# Mutations of a minibinder against an Hsp90 ATPase activator homologue domain

Target sequence: MIQVIFYKPIDKTMQTVTHTLHVKASSATVFTKFVNELNEWWPKAYTWSQDTLAEIRIDAQKDGLCTEIGPYGFRCDWGRVTEITPYESLGLKWQISPKREPIPDPTKASDIRMSFEQEGEVTKISLEHYNFELHGEEGDNYCQMMASEYGWPYIFNCFKTYCES

Starting binder sequence: MSLKEEVIEALKELFKENPSIDEEARKQLLEKAEEDDEPFDLDPDASDEEIYEAAKRLVENAKGKTNKKILVVLVLNKMRKVLRKRF

Structure prediction before any mutation:
């Protein structure tokens, strides 16, 4: 009897994560908290520095670096802002490899696009994470991991809880 | 089990968790941990600074392609966890 299939053809049209959530706040509030208050809501377990994290931030301008600051001068850039429209949208290079190492060359990294759409008293956040094939052979598995309950859904639940607390 | 023995086991776990750490760096970390007692001269209540200096000493001779600053932070966190288990 067949136990497990270890081989799966690569489906390049399937290398995109999409996630949507609704937050009970204005788009200005939600966007500002997402971009400027990362230090307050980003889960520390999802950092190199973990319990020793000093700061995690996004420099909120085109070509701004996304950076983790740890203990004793540790600094590591994990992304780069490719587009920003205040209160409406944010584009980033995701410069973390499947093996959790920084990717110095943004052309070898995946892309994130976010939109923030106010619908009355609620803001709809839409995330798209794509170009996982640029991470190499592990790209499909990386995409599946980020789509899983331990990936973007978990991270954005932390954010939603923060916004609505 | 001694602090040295616990840290060596934690380093082996670290290597399993971080396949990108190259074989040369792994070898040099383990050799340093086995040969040098100074990084393990730590009180159970050692400060983060004392643990950091110990982690730096364990990593100091590591060569290869692994980012040394990341390696120090990873070792620091493993050593912190080992010491916290003792309380």
């Amino acid at each position: 009897m067949i136990q497990v299939i270890f081989y799966k053809p690569i489906d390049k049209t399937m290398q995109t994560v999409t996630h949507t959530l609704h937050v009970k706040a204005s788009s200005a509030t939600v966007f500002t908290k997402f971009v400027n208050e990362l230090n307050e809501w980003w889960p520390k377990a999802y950092t190199w520095s973990q319990d020793t994290l000093a700061e995690i931030r996004i420099d909120a301008q085109k070509d701004g670096l996304c950076t983790e600051i740890g203990p004793y001068g540790f600094r590591c850039d994990w992304g780069r802002v490719t587009e920003i429209t205040p209160y409406e949208s944010l584009g980033l290079k995701w410069q973390i490899s499947p093996k959790r190492e920084p990717i110095p060359d943004p052309t070898k990294a995946s892309d994130i696009r976010m939109s923030f759409e106010q619908e009355g008293e609620v803001t709809k956040i839409s995330l798209e994470h794509y170009n996982f094939e640029l991470h190499g052979e592990e790209g499909d598995n990386y995409c599946q991991m980020m789509a899983s309950e331990y990936g973007w859904p978990y991270i954005f639940n932390c954010f939603k809880t923060y916004c609505e607390s | 089990m001694s602090l040295k023995e616990e840290v060596i086991e934690a380093l082996k776990e670290l290597f399993k968790e971080n396949p990108s750490i190259d074989e040369e760096a792994r070898k040099q970390l383990l050799e340093k941990a086995e040969e040098d007692d100074e990084p393990f001269d730590l009180d159970p209540d050692a400060s983060d600074e004392e643990i950091y200096e110990a982690a730096k000493r364990l990593v100091e001779n590591a060569k290869g392609k692994t980012n040394k600053k990341i390696l120090v932070v990873l070792v620091l966190n493993k050593m912190r966890k080992v010491l916290r288990k003792r309380f």

The target is an Activator of Hsp90 ATPase homologue 1/2-like C-terminal domain-containing protein from the Bacteroidota/Chlorobiota group, and the binder is a helical minibinder of 87 residues. Every structure and binding outcome described here is a computational prediction, not a measurement.

The site on the target combines the strand residues Pro71, Phe74, Arg75 and Cys76 with the loop residues Trp48 to Thr52, Tyr72 and Lys99 to Pro102. It offers aromatic and proline rings for packing, bordered by polar and charged groups.

In the starting design, the binder's fourth helix supplies most of the contacts. Its Ile70 and Val73 lie against target Phe74, Leu76 meets Pro71, Asn77 hydrogen-bonds to the backbone of Ser49, and Arg80 and Arg84 reach Thr52 and Asp51, respectively. Glu49 and Tyr52 of the third helix engage target Tyr72, while binder Glu17 and Ser20 meet the loop around target Arg100. Each candidate is made from the current lead, initially this design, and compared with it. All mutations are in the binder.

## V73F

The first candidate carries V73F, and predicted affinity falls. Val73, in the fourth helix, rests against target Phe74, whereas the phenylalanine variant yields no reliable model of the complex. A plausible reading is that the compact valine already fills the available space and a ring crowds it. The starting design remains the current lead.

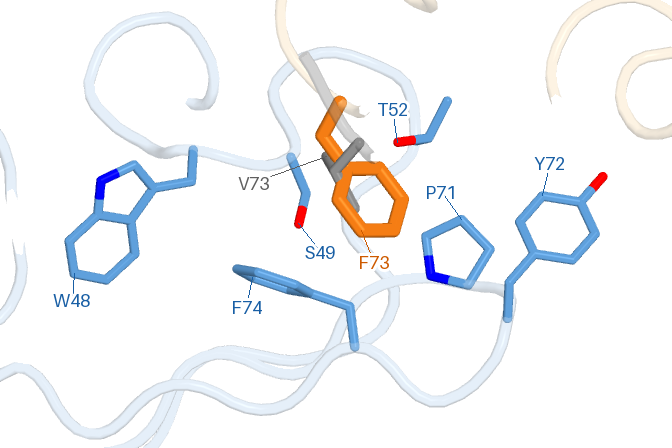
Close-up of V73F with the old side chain in gray, the new one in orange and target Trp48, Ser49, Thr52, Pro71, Tyr72 and Phe74 in blue. These views use one predicted model apiece and draw its polar contacts as dashes; the discussion ignores those that don't recur across predictions.

## K69Q and L76F

With K69Q and L76F together, predicted affinity rises. Both lie in the fourth helix. Lys69 only grazes target Phe74, while the uncharged Gln69 packs against it. Leu76 reaches only target Pro71, but Phe76 also covers Thr52 and Tyr72, as suits a broad ring facing proline and aromatic surfaces. This candidate cannot apportion the gain between the mutations, and both are carried forward.

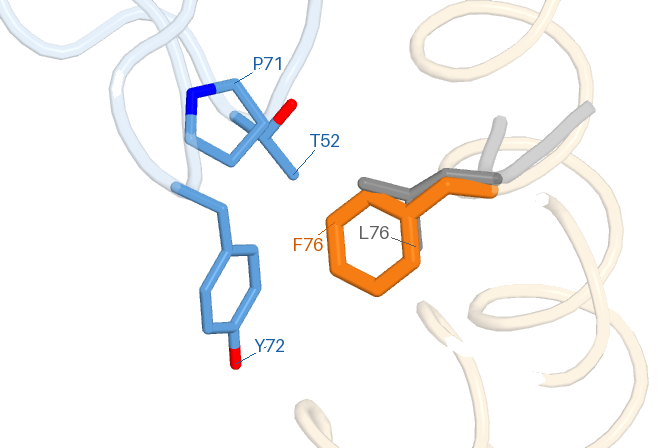
L76F is shown with target Thr52, Pro71 and Tyr72.

## Y52L

Y52L makes predicted affinity fall sharply. Binder Tyr52, in the third helix, lies against target Tyr72, and with leucine in its place the binder has no dependable docked position. A branched aliphatic side chain may fit beside the target's ring less well than a flat one does. The mutation is dropped.

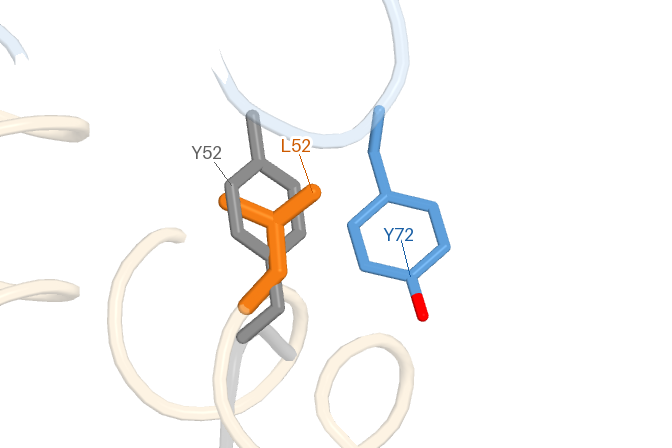
Y52L is shown beside target Tyr72.

## F87R

After F87R, predicted affinity is essentially unchanged. This is the binder's last residue, and neither phenylalanine nor arginine makes a persistent contact with the target. That probably explains why so drastic a change in chemistry matters so little. The current lead keeps Phe87.

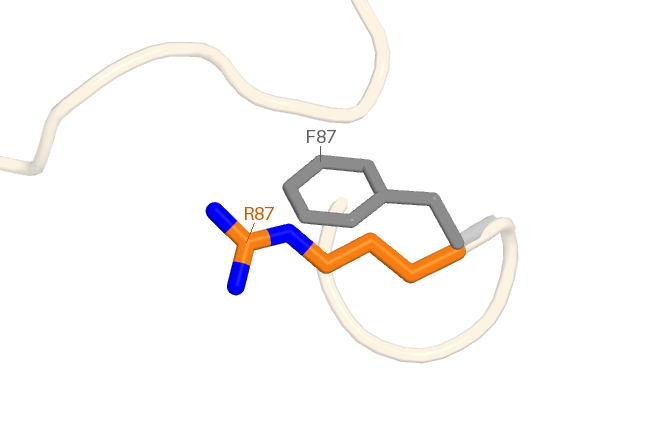
Close-up of F87R, with no target residue near enough to be drawn.

## E49R and F76I

Combining E49R with F76I brings a large fall in predicted affinity. In the current lead, Glu49 of the third helix packs against target Tyr72 and shares a backbone hydrogen bond with it, while Phe76 spans target Thr52, Pro71 and Tyr72. The candidate cannot be placed on the target with confidence. The charge reversal, the loss of the ring or both could be responsible, and neither mutation is kept.

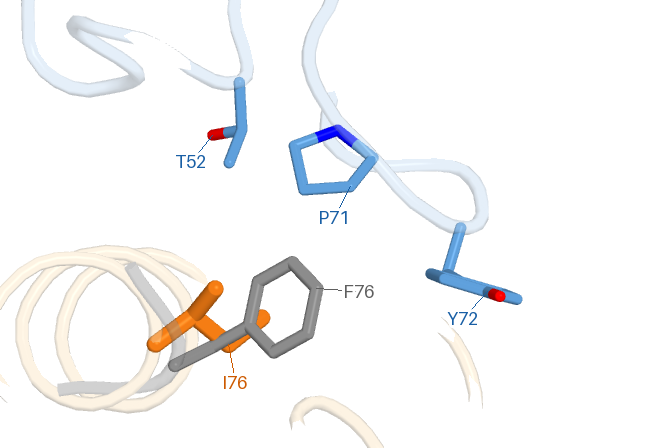
F76I is shown with target Thr52, Pro71 and Tyr72.

## Y52G

Predicted affinity rises markedly with Y52G. Glycine has no side chain and scarcely reaches target Tyr72, and binder Glu49 also loses its packing and hydrogen bond there. In exchange, binder Lys56 and Val72 now pack against Tyr72, and Gln69 hydrogen-bonds to the backbone of target Arg75.

Removing the binder's tyrosine appears to let the target's ring settle between the third and fourth helices. Leucine would have left bulk in that space without offering a flat face. Glycine usually costs some helix stability, but here the room it makes seems to count for more. This candidate becomes the current lead.

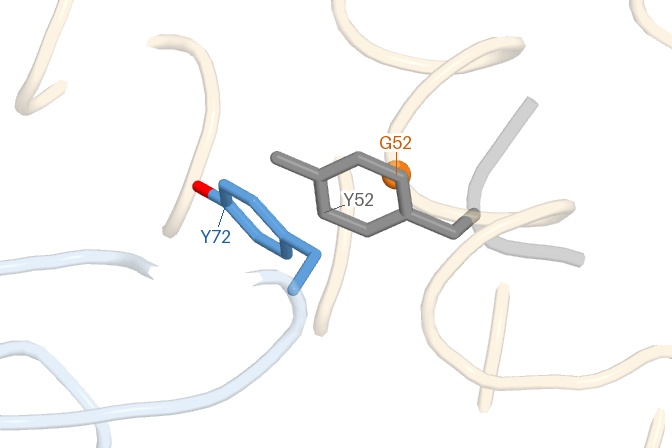
Y52G is shown beside target Tyr72.

## F76L

F76L restores the starting residue, and predicted affinity falls steeply. Leucine keeps the contact with target Pro71 but gives up Thr52 and Tyr72. Elsewhere, binder Asn67 loses its packing and backbone hydrogen bond with target Glu101, and Gln69 loses its bond to Arg75, although binder Glu53 gains a contact with Tyr72.

This single mutation isolates the value of Phe76 in the current lead. The more distant losses suggest that its ring helps seat the whole helix. Phe76 stays.

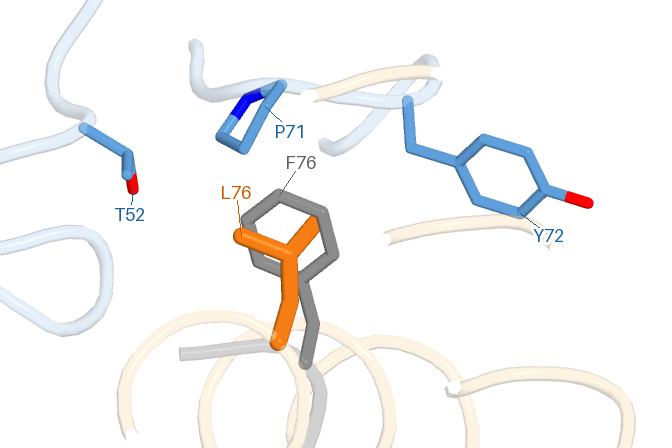
F76L is shown with target Thr52, Pro71 and Tyr72.

## V72T and F76M

For the pair V72T and F76M, predicted affinity falls a long way. Both fourth-helix residues originally touch target Tyr72, and Phe76 also covers Thr52 and Pro71. No trustworthy complex emerges for the candidate. Flexible methionine may be a poor substitute for a rigid ring, but the threonine's share cannot be separated here. The current lead is retained.

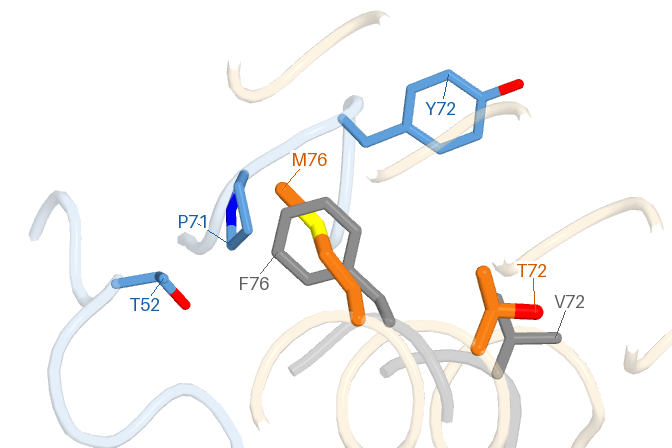
F76M and V72T are shown with target Thr52, Pro71 and Tyr72.

## V72T

With V72T alone, predicted affinity rises. Binder Thr72 packs against target Tyr72 just as valine does, so the contacts do not explain the gain. Threonine keeps valine's shape while replacing a methyl group with a hydroxyl, which might suit a partly exposed position. The result points to F76M as the likely cause of the preceding fall. Thr72 joins the current lead.

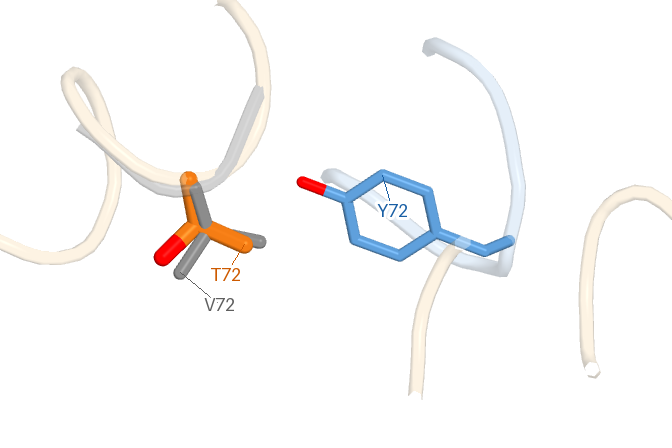
V72T is shown beside target Tyr72.

## D41E

D41E leaves predicted affinity about level. The residue sits in a binder loop and has no lasting contact with the target in either form. Adding one methylene group while keeping the negative charge gives the interface nothing new, and Asp41 is retained.

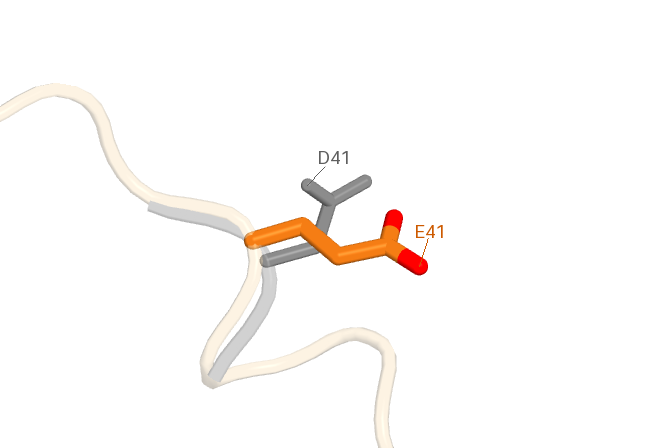
Close-up of D41E, with no target residue near enough to be drawn.

## G52I

On introducing G52I, predicted affinity falls heavily. Gly52 makes only marginal contact with target Tyr72, and the isoleucine variant has no well-defined binding mode. Isoleucine presumably intrudes on the space that glycine leaves for the target's ring. Across the variants at this position, glycine fares best, tyrosine supports a complex with different contacts, and both branched aliphatic residues fare poorly. Gly52 stays.

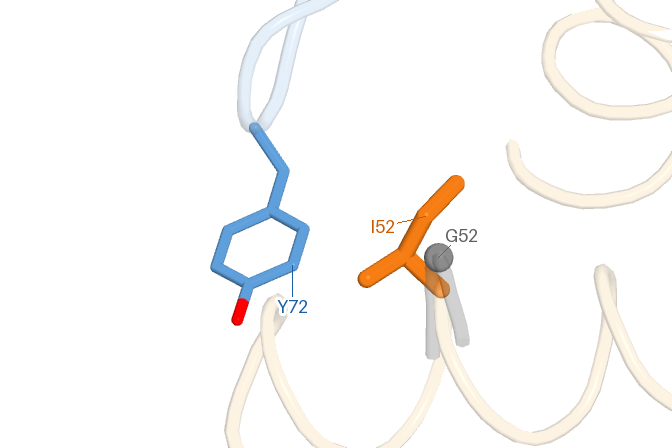
G52I is shown beside target Tyr72.

## P19Y

The P19Y candidate shows a large fall in predicted affinity. Pro19, in the loop after the binder's first helix, has no consistent target contact, yet the tyrosine variant cannot be docked reliably. The contacts offer no explanation. Proline restricts the backbone and may hold this loop in shape, or the tyrosine may simply get in the way. The mutation is discarded.

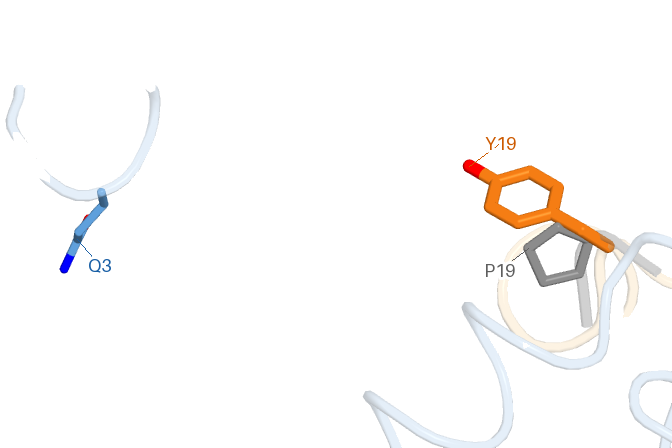
P19Y is shown with target Gln3.

## K65P and F76L

When K65P accompanies F76L, predicted affinity falls sharply. Lys65, in the loop before the fourth helix, brushes target Glu101, and proline loses that slight contact. Leu76 again reaches only Pro71. Binder Gln69 loses its hydrogen bond to target Arg75, and Val73 loses its packing and backbone hydrogen bond with Tyr72, while binder Glu53 gains a contact with that tyrosine.

The pattern resembles F76L alone in an earlier lead, so the leucine could account for the fall, leaving the proline's effect unresolved. Neither mutation is carried forward.

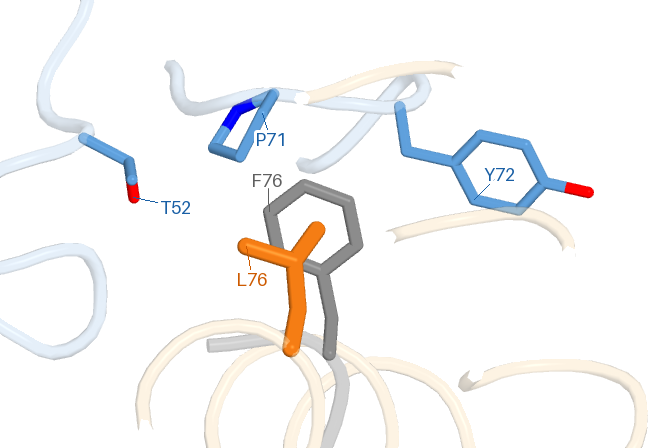
F76L is shown with target Thr52, Pro71 and Tyr72.

## S20E

S20E has no appreciable effect on predicted affinity. Both serine and glutamate at this binder loop position lie against target Lys99. Although the charges are complementary, no salt bridge appears in the model, perhaps because both flexible side chains are well served by water. The current lead keeps Ser20.

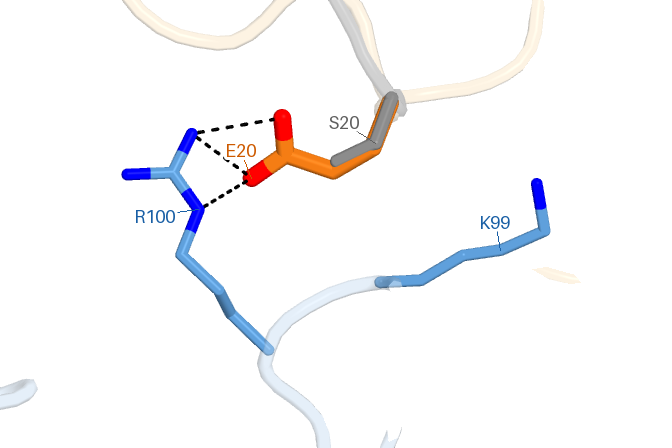
S20E is shown with target Lys99 and Arg100.

## K56V

K56V causes predicted affinity to fall substantially. Lys56, in the third helix, packs against target Tyr72, and the valine variant gives no credible bound arrangement. Lysine's long hydrocarbon stem can lie along an aromatic ring while its charged tip stays in water. Valine is probably too short to do the same, and it is also less favorable in a helix. Lys56 is retained.

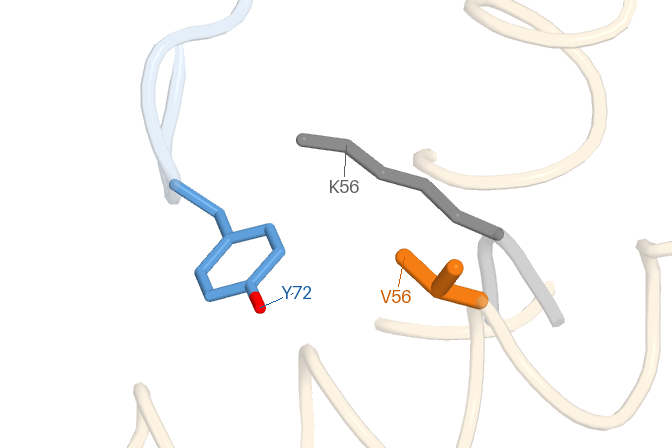
K56V is shown beside target Tyr72.

## L74K

Predicted affinity rises with L74K. Leu74, in the fourth helix, is only just in reach of target Trp48, and lysine makes no persistent target contact. Binder Arg80 also stops packing against target Thr52. Since contacts are only lost, they do not account for the gain, though a polar residue might suit this position at the margin of the site. The candidate becomes the current lead.

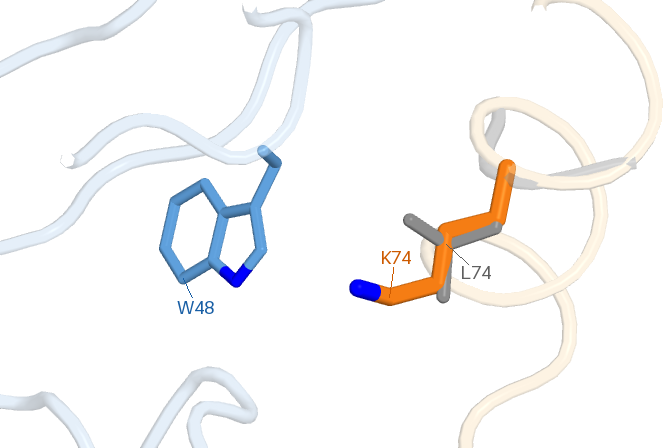
L74K is shown beside target Trp48.

## S20D and D48F

With S20D and D48F, predicted affinity falls. Asp20 keeps the loop's contact with target Lys99 and adds a salt bridge to it. In the third helix, binder Asp48 lies at the fringe of target Pro71 and Tyr72, whereas Phe48 packs against Thr52 and Pro71. Binder Arg80 regains its contact with Thr52 and forms a salt bridge with target Asp51.

These added contacts do not explain the fall. Phe48 might compete with Phe76 for the same surface, but neither mutation is tested alone, and neither is kept.

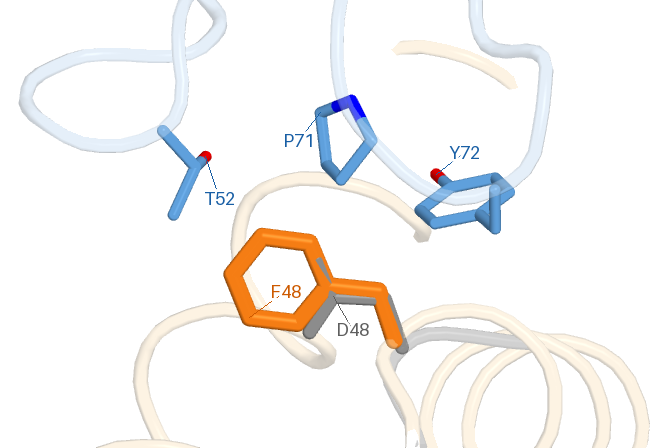
D48F is shown with target Thr52, Pro71 and Tyr72.

## The final design

The best design overall is the L74K candidate, which carries Y52G, K69Q, V72T, L74K and L76F. Its predicted affinity is far higher than that of the starting design, and its interface is modelled with confidence.

Final binder sequence: MSLKEEVIEALKELFKENPSIDEEARKQLLEKAEEDDEPFDLDPDASDEEIGEAAKRLVENAKGKTNKQILTVKVFNKMRKVLRKRF

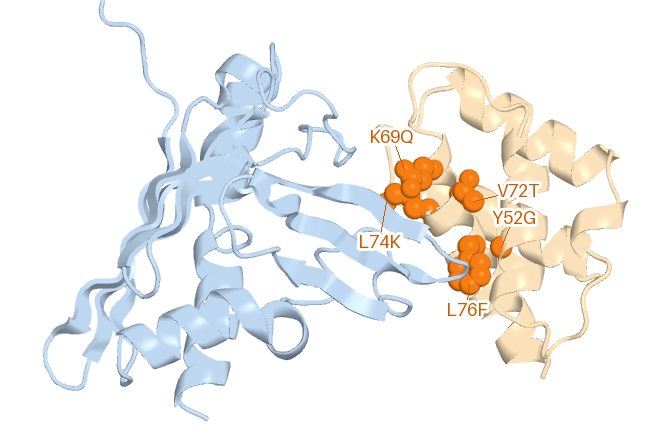
The final complex is shown with the target in pale blue, the binder in pale orange and the side chains that differ from the start as orange spheres.

## What the target wants from a binder

The predictions favor a helix that lays closely fitted side chains across the target's rings. At binder position 76 they favor phenylalanine, spanning target Thr52, Pro71 and Tyr72. A compact Val73 meets target Trp48, Pro71, Tyr72 and Phe74, and the hydrophobic Ile70 covers Trp48, Phe74 and Pro102. Target Tyr72 is best accommodated by glycine at binder position 52, with the long Lys56 and the small Thr72 packed against it.

Polar residues complete the modelled interface, although their contributions are not tested individually. Binder Asn67 shares a backbone hydrogen bond with target Glu101, Gln69 bonds to the backbone of Arg75, and Asn77 bonds to Thr52 and the backbone of Ser49. Lysine is favored over leucine at binder position 74, while the single substitutions tried at 20, 41 and 87 make little difference.

The predictions argue against giving up the ring at 76, adding one at 73, placing a branched aliphatic residue at 52, shortening Lys56 to valine or replacing Pro19 with tyrosine. Extra contacts alone do not ensure higher predicted affinity, and the models favor making room for target Tyr72 and surrounding it with side chains that fit.